# Nanobody design against a cytosolic fatty-acid binding protein domain from Elasmobranchii

Target sequence: MAFNGKYELESQENFEPLMKALGLSDNIIEKYKDLSNVIELTQNGNSFQATYNYGSKAITNDFTIGQESEFLSFTGHRVKALAKLEGENKLVITMDGLTATMDLSGDKIIETMSNGEITAKKIWKRI

Starting nanobody, numbered sequentially like the target: DVQLQASGGGSVQAGGSLRLSCVASQNVDTFLIIGWYRQVPGSQRERVALIYKGEPHYAGSVEGRFTISRDNAKNSIYLQMNNLKPEDSAVYYCRARDFKVYWGQGTQVTVSS

Predicted complex (target, then binder):
Amino acid sequence: MAFNGKYELESQENFEPLMKALGLSDNIIEKYKDLSNVIELTQNGNSFQATYNYGSKAITNDFTIGQESEFLSFTGHRVKALAKLEGENKLVITMDGLTATMDLSGDKIIETMSNGEITAKKIWKRI
Amino acid sequence: DVQLQASGGGSVQAGGSLRLSCVASQNVDTFLIIGWYRQVPGSQRERVALIYKGEPHYAGSVEGRFTISRDNAKNSIYLQMNNLKPEDSAVYYCRARDFKVYWGQGTQVTVSS
Repeated sequence: MAFNGKYELESQENFEPLMKALGLSDNIIEKYKDLSNVIELTQNGNSFQATYNYGSKAITNDFTIGQESEFLSFTGHRVKALAKLEGENKLVITMDGLTATMDLSGDKIIETMSNGEITAKKIWKRI
Repeated sequence: DVQLQASGGGSVQAGGSLRLSCVASQNVDTFLIIGWYRQVPGSQRERVALIYKGEPHYAGSVEGRFTISRDNAKNSIYLQMNNLKPEDSAVYYCRARDFKVYWGQGTQVTVSS
């Protein structure tokens, strides 16, 4: 499946401004910035498993296209999310106040997260 | 802070072998990813081999010829490079990652025809 793989974080931008705009304290932001260093994606049809690895810790979220799911965030909060698949190569995930996209391009995934005003971006490279 | 010391570079003829070593200032299993990159002048550094969750991963151009391994007691990883080709000539870098990226100094590998 097209998204299957292990991806290492290559670059990122605007994570801290977006987190501030979402109301996270400076202490929380400093603790959690750059925490997601590897993602492991498994796709079986419309069912996805995403595991974010932060050194010795990992967070795994399962979701199915078109079905509302509950995601565990890096801060330990649970948020409702709805995922759509645009074509075969782009995930669009909507949450309360946020839109995230994952766009598969070659050996990379371009991830964005936006509150409509500030867009954070991460580039992931296939291991 | 984390320090990585790479060694073992040199000159060999095509078909030869070299073994690179990288000594870390801490146990190599404490990194999420540790491995080797290489760079030819004028190009970006490219991934050669790495260890993630104990499993080796290789660039397609070196698979079957290069072997990455580790020795936790010596805080070290190694790159055994067999059947070397002129296109393997590069500066090789040891690289580790947890939530930061750490680079070692490069070691030159030169493979002559």

All structures and outcomes below are computed predictions, not laboratory measurements.

## D29S + D98N

In the binder, D29 of CDR1 had no stable contact, while the backbone of D98 in CDR3 hydrogen-bonded to target N37. Predicted binding rose with D29S + D98N, and this mutant became the reference, the design to beat. S29 made no lasting contact either, and the N98 backbone bonded to target S36. Shedding negative charge may have helped, but neither substitution could be credited alone.

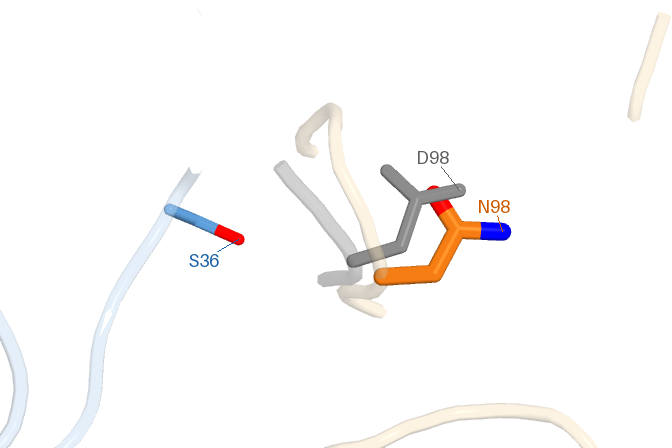
D98N beside target S36, with the old side chain gray, the new one orange and target residues blue. Here and below, any dashes link polar atoms that lie close in one sampled model; the description keeps to bonds found in a majority of the models.

## L32K

Binder L32, in CDR1, rested against target V38. L32K was predicted to be strongly affinity-lowering and was discarded. The mutant could not be placed reliably on the target, perhaps because a long, charged side chain suited this nonpolar contact poorly.

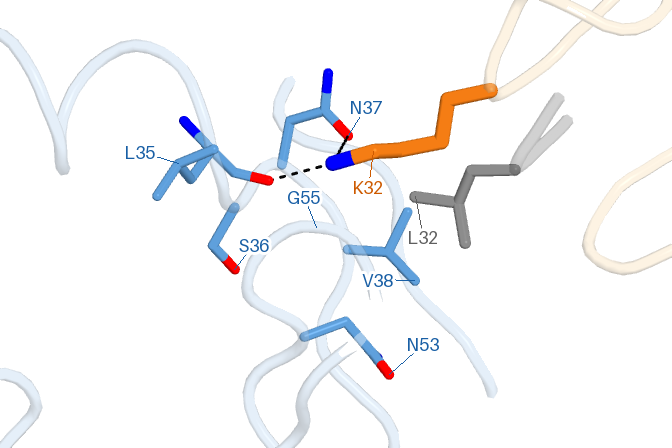
L32K with target N37, V38, N53 and G55.

## R95V + R97H

Both of these binder arginines, in CDR3, formed salt bridges with target E8, and R97 also hydrogen-bonded to target S36 and the L9 backbone. R95V + R97H was expected to impair binding severely, so the reference stood. No dependable complex emerged. Valine is uncharged and histidine mostly so, suggesting that E8 had lost needed partners, though the two effects were inseparable.

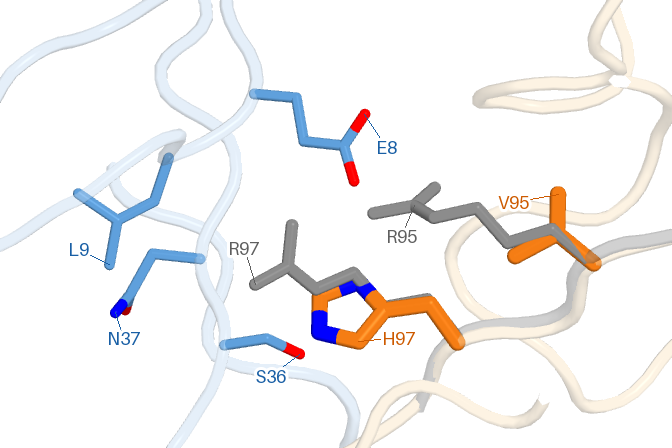
R95V + R97H laid onto the reference pose, with target E8, L9, S36 and N37.

## H57K

In CDR2, binder H57 lay against target I127. Our calculations indicated that H57K disfavored complex formation, and it was dropped. K57 only grazed I127; a flexible lysine presumably covered the isoleucine less well than a flat ring.

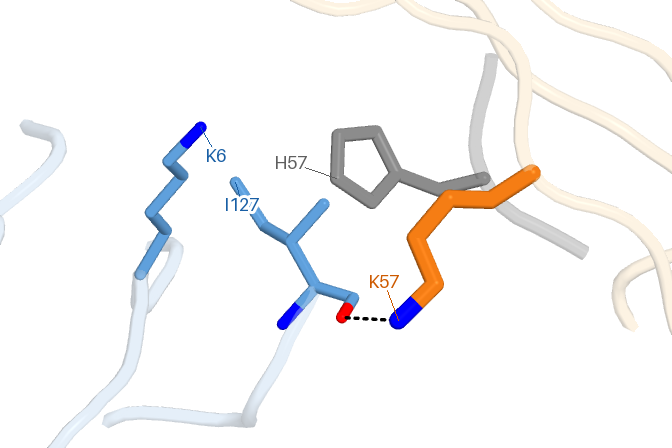
H57K with target K6 and I127.

## V28I

Binder V28, in CDR1, had no persistent target contact. Predicted binding stayed about level with V28I, and the reference was retained. I28 also stayed clear of the target, so its extra methylene apparently had nothing to engage.

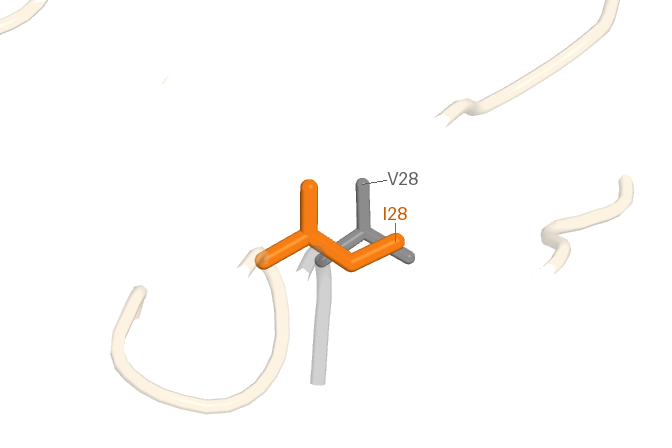
V28I, with no target residue near enough to draw.

## N98V

The backbone of binder N98 hydrogen-bonded to target S36. N98V was classed as affinity-lowering in the prediction and was not kept. The V98 backbone bonded to target N37, as that of D98 had. Branched valine may have altered the loop's preferred shape, but the contacts alone did not explain the loss.

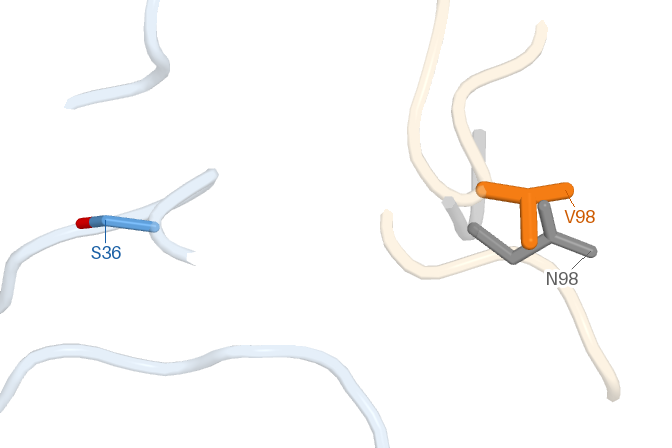
N98V beside target S36.

## L32N + V101I

Binder L32 touched target V38, whereas V101 in CDR3 had no regular partner. L32N + V101I made little difference to predicted binding, and the reference remained. N32 merely brushed V38, and I101 found no contact. Unless the substitutions offset each other, position 32 tolerated a neutral polar residue of roughly leucine's size.

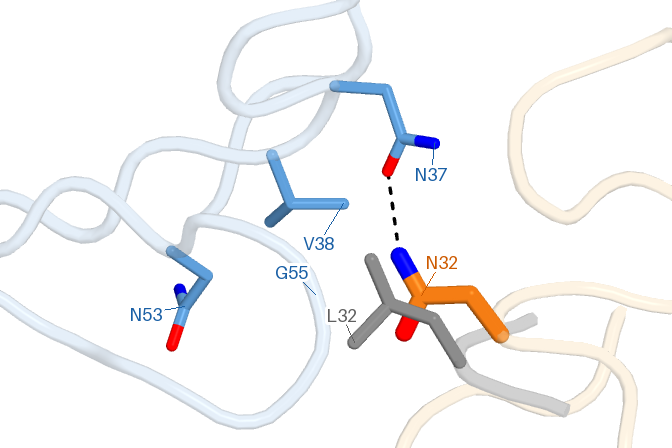
L32N with target N37, V38, N53 and G55.

## I33K

Binder I33, in CDR1, sat against target E8 and V38. The calculations indicated that I33K strongly disfavored complex formation, and it was rejected. No reliable binding mode was found. Although lysine could in principle pair with E8, the site seemed to need isoleucine's nonpolar bulk more.

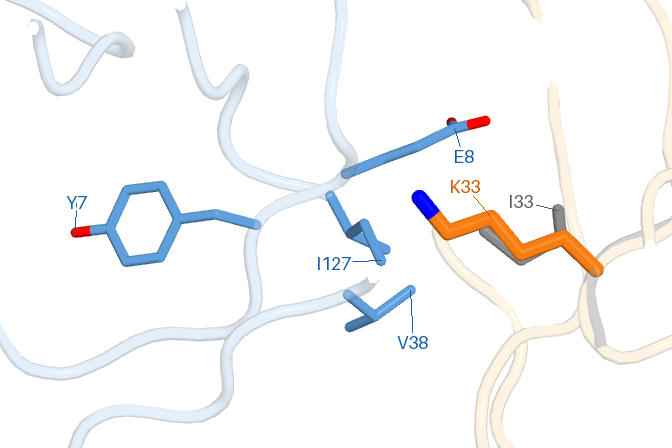
I33K laid onto the reference pose, with target Y7, E8, V38 and I127.

## I33E

I33E put the opposite charge in place of the same isoleucine, next to target E8 and V38. Modelled binding dropped sharply, leaving the reference unchanged. The mutant's placement was again uncertain. Repulsion from E8 may have contributed, but poor results with both charges pointed to lost hydrophobic contact.

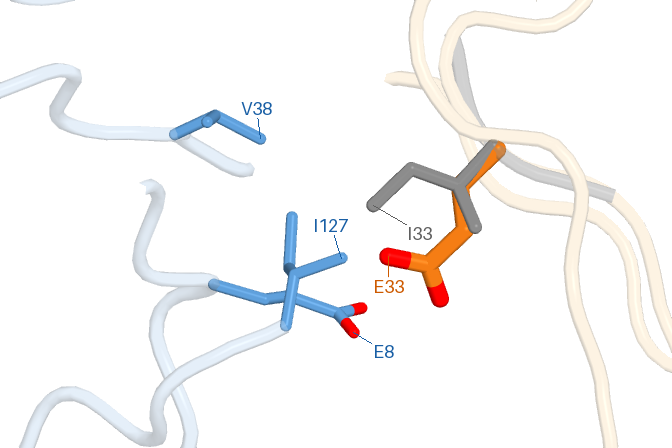
I33E laid onto the reference pose, with target E8, V38 and I127.

## F99G

Binder F99, in CDR3, leaned on target L35. F99G was predicted to be affinity-enhancing and became the new reference. G99 made only light contact with target D34 and N37. Removing the ring may have let CDR3 settle more comfortably against this target loop, outweighing the lost hydrophobic contact.

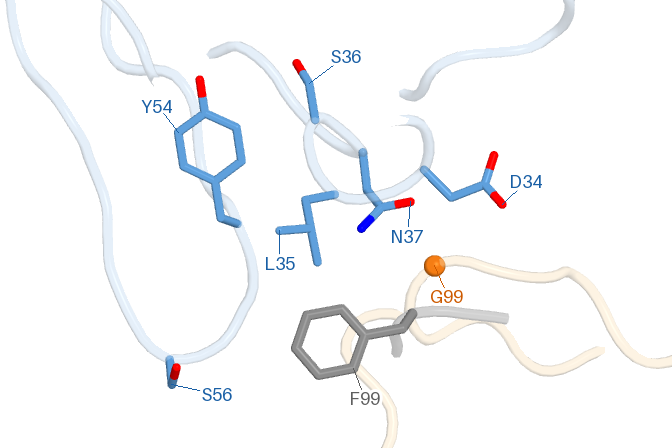
F99G with target D34, L35, S36 and N37.

## L32Y + Y52V

Binder L32 now touched target N37, V38, N53 and G55. Y52, in CDR2, lay across target K6, V38, E40 and I127 and hydrogen-bonded to E40 and N53. L32Y + Y52V was expected to weaken binding greatly and was set aside. No trustworthy complex was obtained. Crowding at position 32, loss of the ring and hydroxyl at 52, or both could have been responsible.

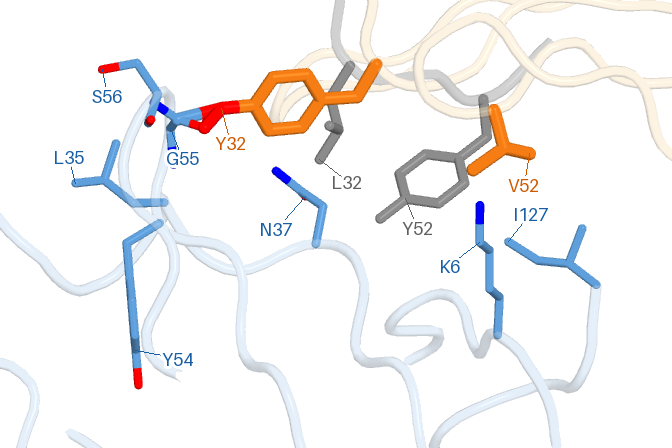
L32Y + Y52V with target K6, N37, G55 and I127.

## Y52R + R97K

Binder Y52 spanned target K6, V38, E40 and I127, while R97 paired with target E8 and hydrogen-bonded to N37 and the L9 backbone. Our calculations indicated that Y52R + R97K heavily disfavored complex formation, so the reference held. The binder had no well-defined pose. Arginine lacks tyrosine's aromatic face, and lysine lacks arginine's broad hydrogen-bonding group; either loss might have mattered.

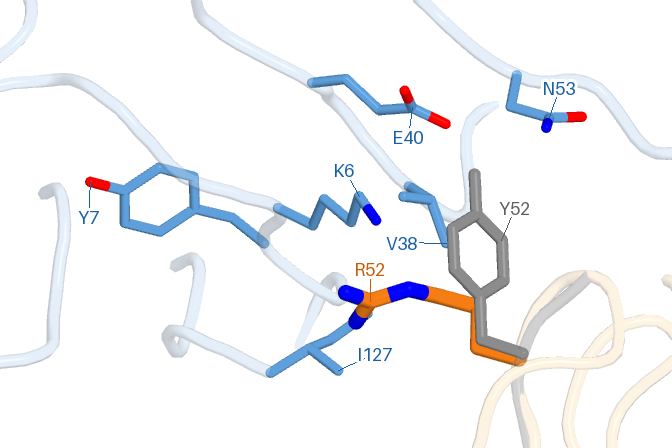
Y52R laid onto the reference pose, with target K6, V38, E40, N53 and I127.

## G99L

Binder G99 lightly touched target D34 and N37. Predicted binding fell with G99L, and glycine was kept. L99 restored the contact with target L35 that phenylalanine had made. Both bulky residues trailed glycine, suggesting that room or backbone freedom counted for more than that contact.

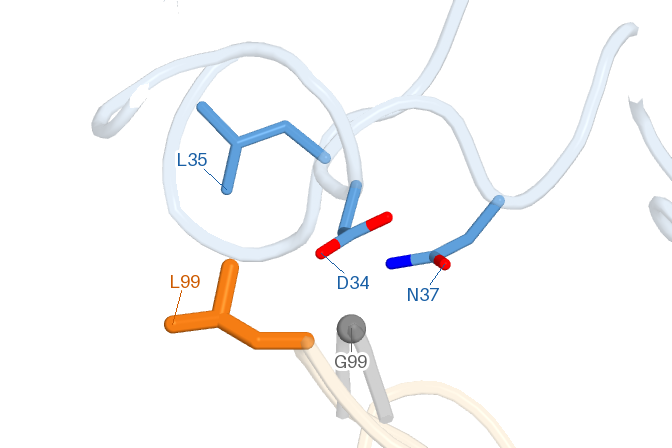
G99L with target D34, L35 and N37.

## I33P + Y52L

Binder I33 met target E8 and V38, and Y52 covered the neighboring patch, hydrogen-bonding to target E40 and N53. I33P + Y52L was computed to be strongly affinity-lowering and was not adopted. No convincing arrangement was found. Proline may have distorted the backbone, and leucine could not supply tyrosine's hydrogen bonds, but their separate costs were unknown.

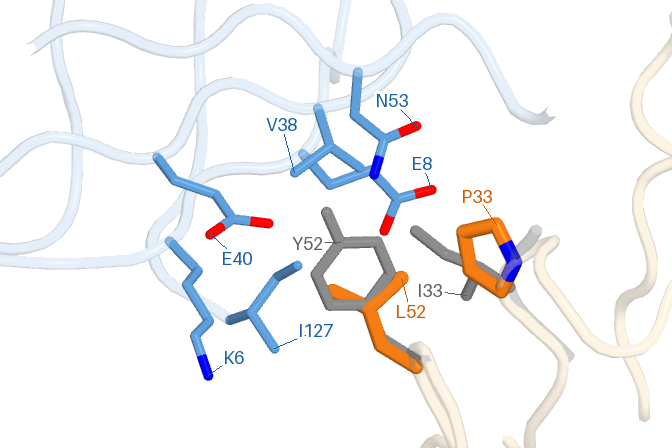
I33P + Y52L laid onto the reference pose, with target E8, V38, E40, N53 and I127.

## I33S

I33S placed a small, uncharged side chain where the binder's isoleucine touched target E8 and V38. It severely impaired modelled binding, and the reference stayed. This mutant also lacked a reliable pose. Charge alone therefore seemed insufficient to explain the lysine and glutamate results: all three replacements gave up a branched hydrophobic surface.

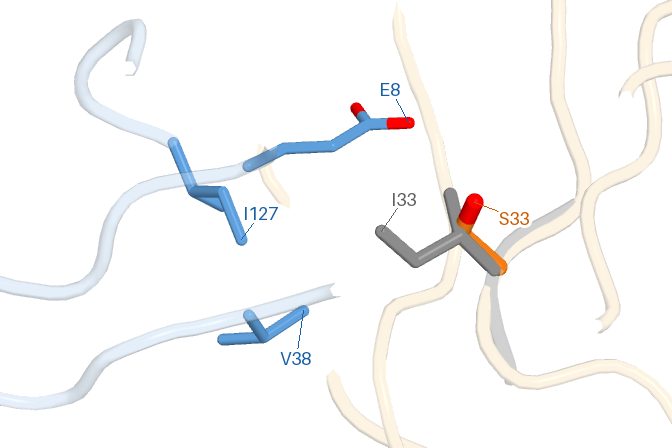
I33S laid onto the reference pose, with target E8, V38 and I127.

## L32V

Binder L32 reached target N37, V38, N53 and G55. The calculations indicated that L32V strongly favored complex formation, making it the new reference. V32 rested against N37 alone. Elsewhere, binder L50 gained contact with target I127, and R97 exchanged its hydrogen bond to N37 for one to the target's S36 backbone. The shorter side chain may have allowed the whole binder to seat better.

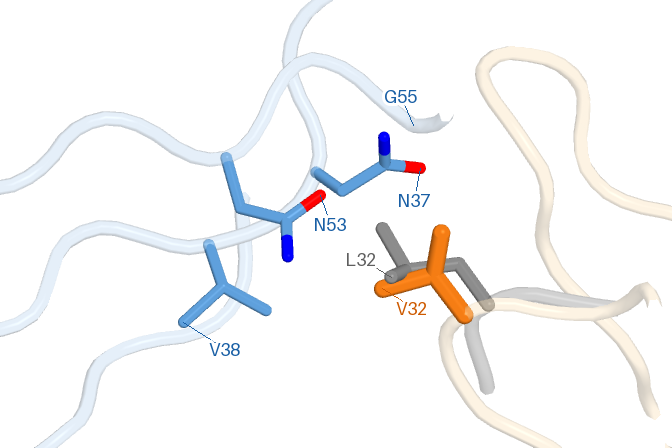
L32V with target N37, V38, N53 and G55.

## V28I with V32 present

Binder V28 still had no lasting contact in the new reference. Predicted binding again stayed about level with V28I, which was not carried forward. I28 remained away from the target, consistent with a position outside the interface.

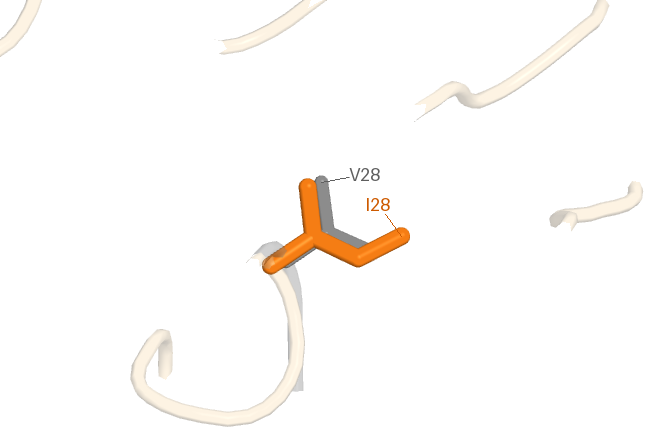
V28I, with no target residue within drawing range.

## V32H

Binder V32 lay against target N37. V32H was predicted to be strongly affinity-lowering, so valine stayed. H32 reached target N53, Y54 and G55 and hydrogen-bonded to the G55 backbone. Meanwhile, binder R97 lost its bond to the target's S36 backbone, and the G99 backbone lost one to target N37. The larger ring apparently made its own contacts at the expense of CDR3.

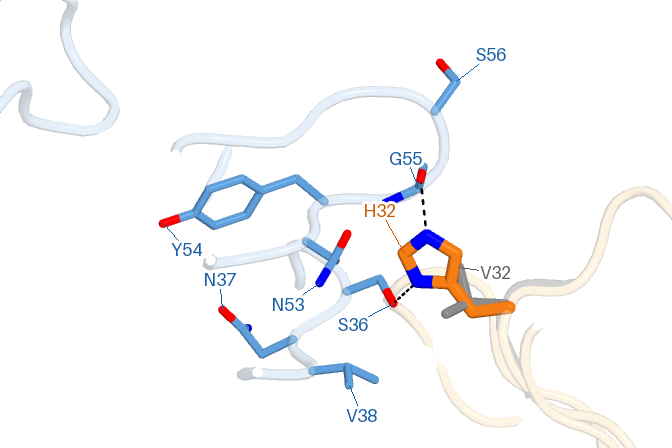
V32H with target N37, N53, Y54 and G55.

## I33L + R97Q

Binder I33 touched target E8 and V38; R97 formed a salt bridge with E8 and hydrogen bonds to the target's L9 and S36 backbones. I33L + R97Q was predicted to reduce binding greatly and was discarded. L33 kept isoleucine's partners, but Q97 simply rested against S36. Binder V32 shifted from target N37 toward N53 and G55, G99 lost its bond to N37, and binder Y37 gained a hydrogen bond to E8. Losing the arginine network was a plausible cause, although leucine's different shape could have contributed.

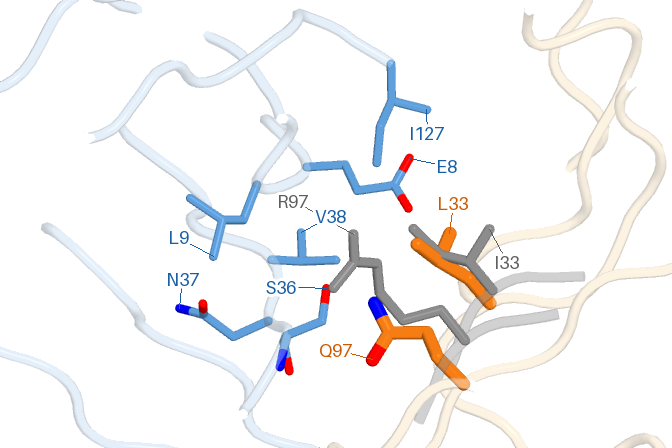
I33L + R97Q with target E8, L9, S36, N37 and V38.

## What the predictions favor for this target

The best design carried D29S + L32V + D98N + F99G. It had a confidently modelled interface and was predicted to bind far better than the starting nanobody.

Final sequence: DVQLQASGGGSVQAGGSLRLSCVASQNVSTFVIIGWYRQVPGSQRERVALIYKGEPHYAGSVEGRFTISRDNAKNSIYLQMNNLKPEDSAVYYCRARNGKVYWGQGTQVTVSS

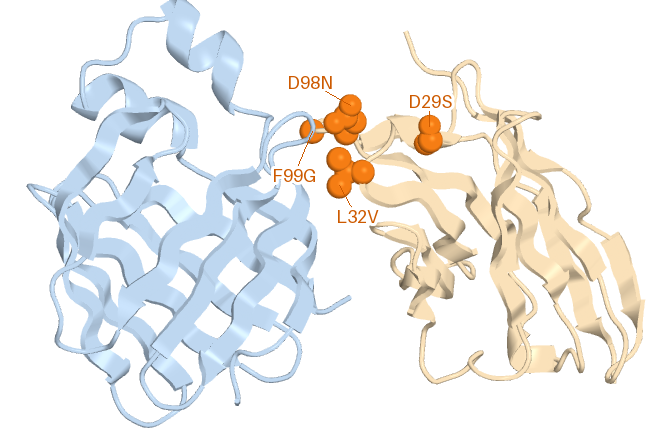
The final complex, with the target pale blue, the binder pale orange and the side chains that differ from the start as orange spheres.

The predictions favored a binder built around the target's strand residues E8, V38 and E40. Binder R95 and R97 supplied positive charge to E8, with R97 also bonding to the target's L9 and S36 backbones. Hydrophobic I33 covered E8 and V38, and aromatic Y52 spanned K6, V38, E40 and I127, hydrogen-bonding to E40. Every mutant that altered these binder positions fared far worse, though only position 33 was tested alone.

At the edges, binder K53 paired with target E40, and framework R47 bonded to the target's R126 backbone. R47, L50 and H57 all touched target I127, with histidine preferred over lysine at position 57.

Near target D34 to N37, the predictions favored small side chains: valine at binder position 32 and glycine at 99, along with asparagine over valine at 98. They argued against lysine or histidine at 32, charged or small polar residues at 33, and bulky hydrophobic residues at 99, even where a larger side chain offered extra contact.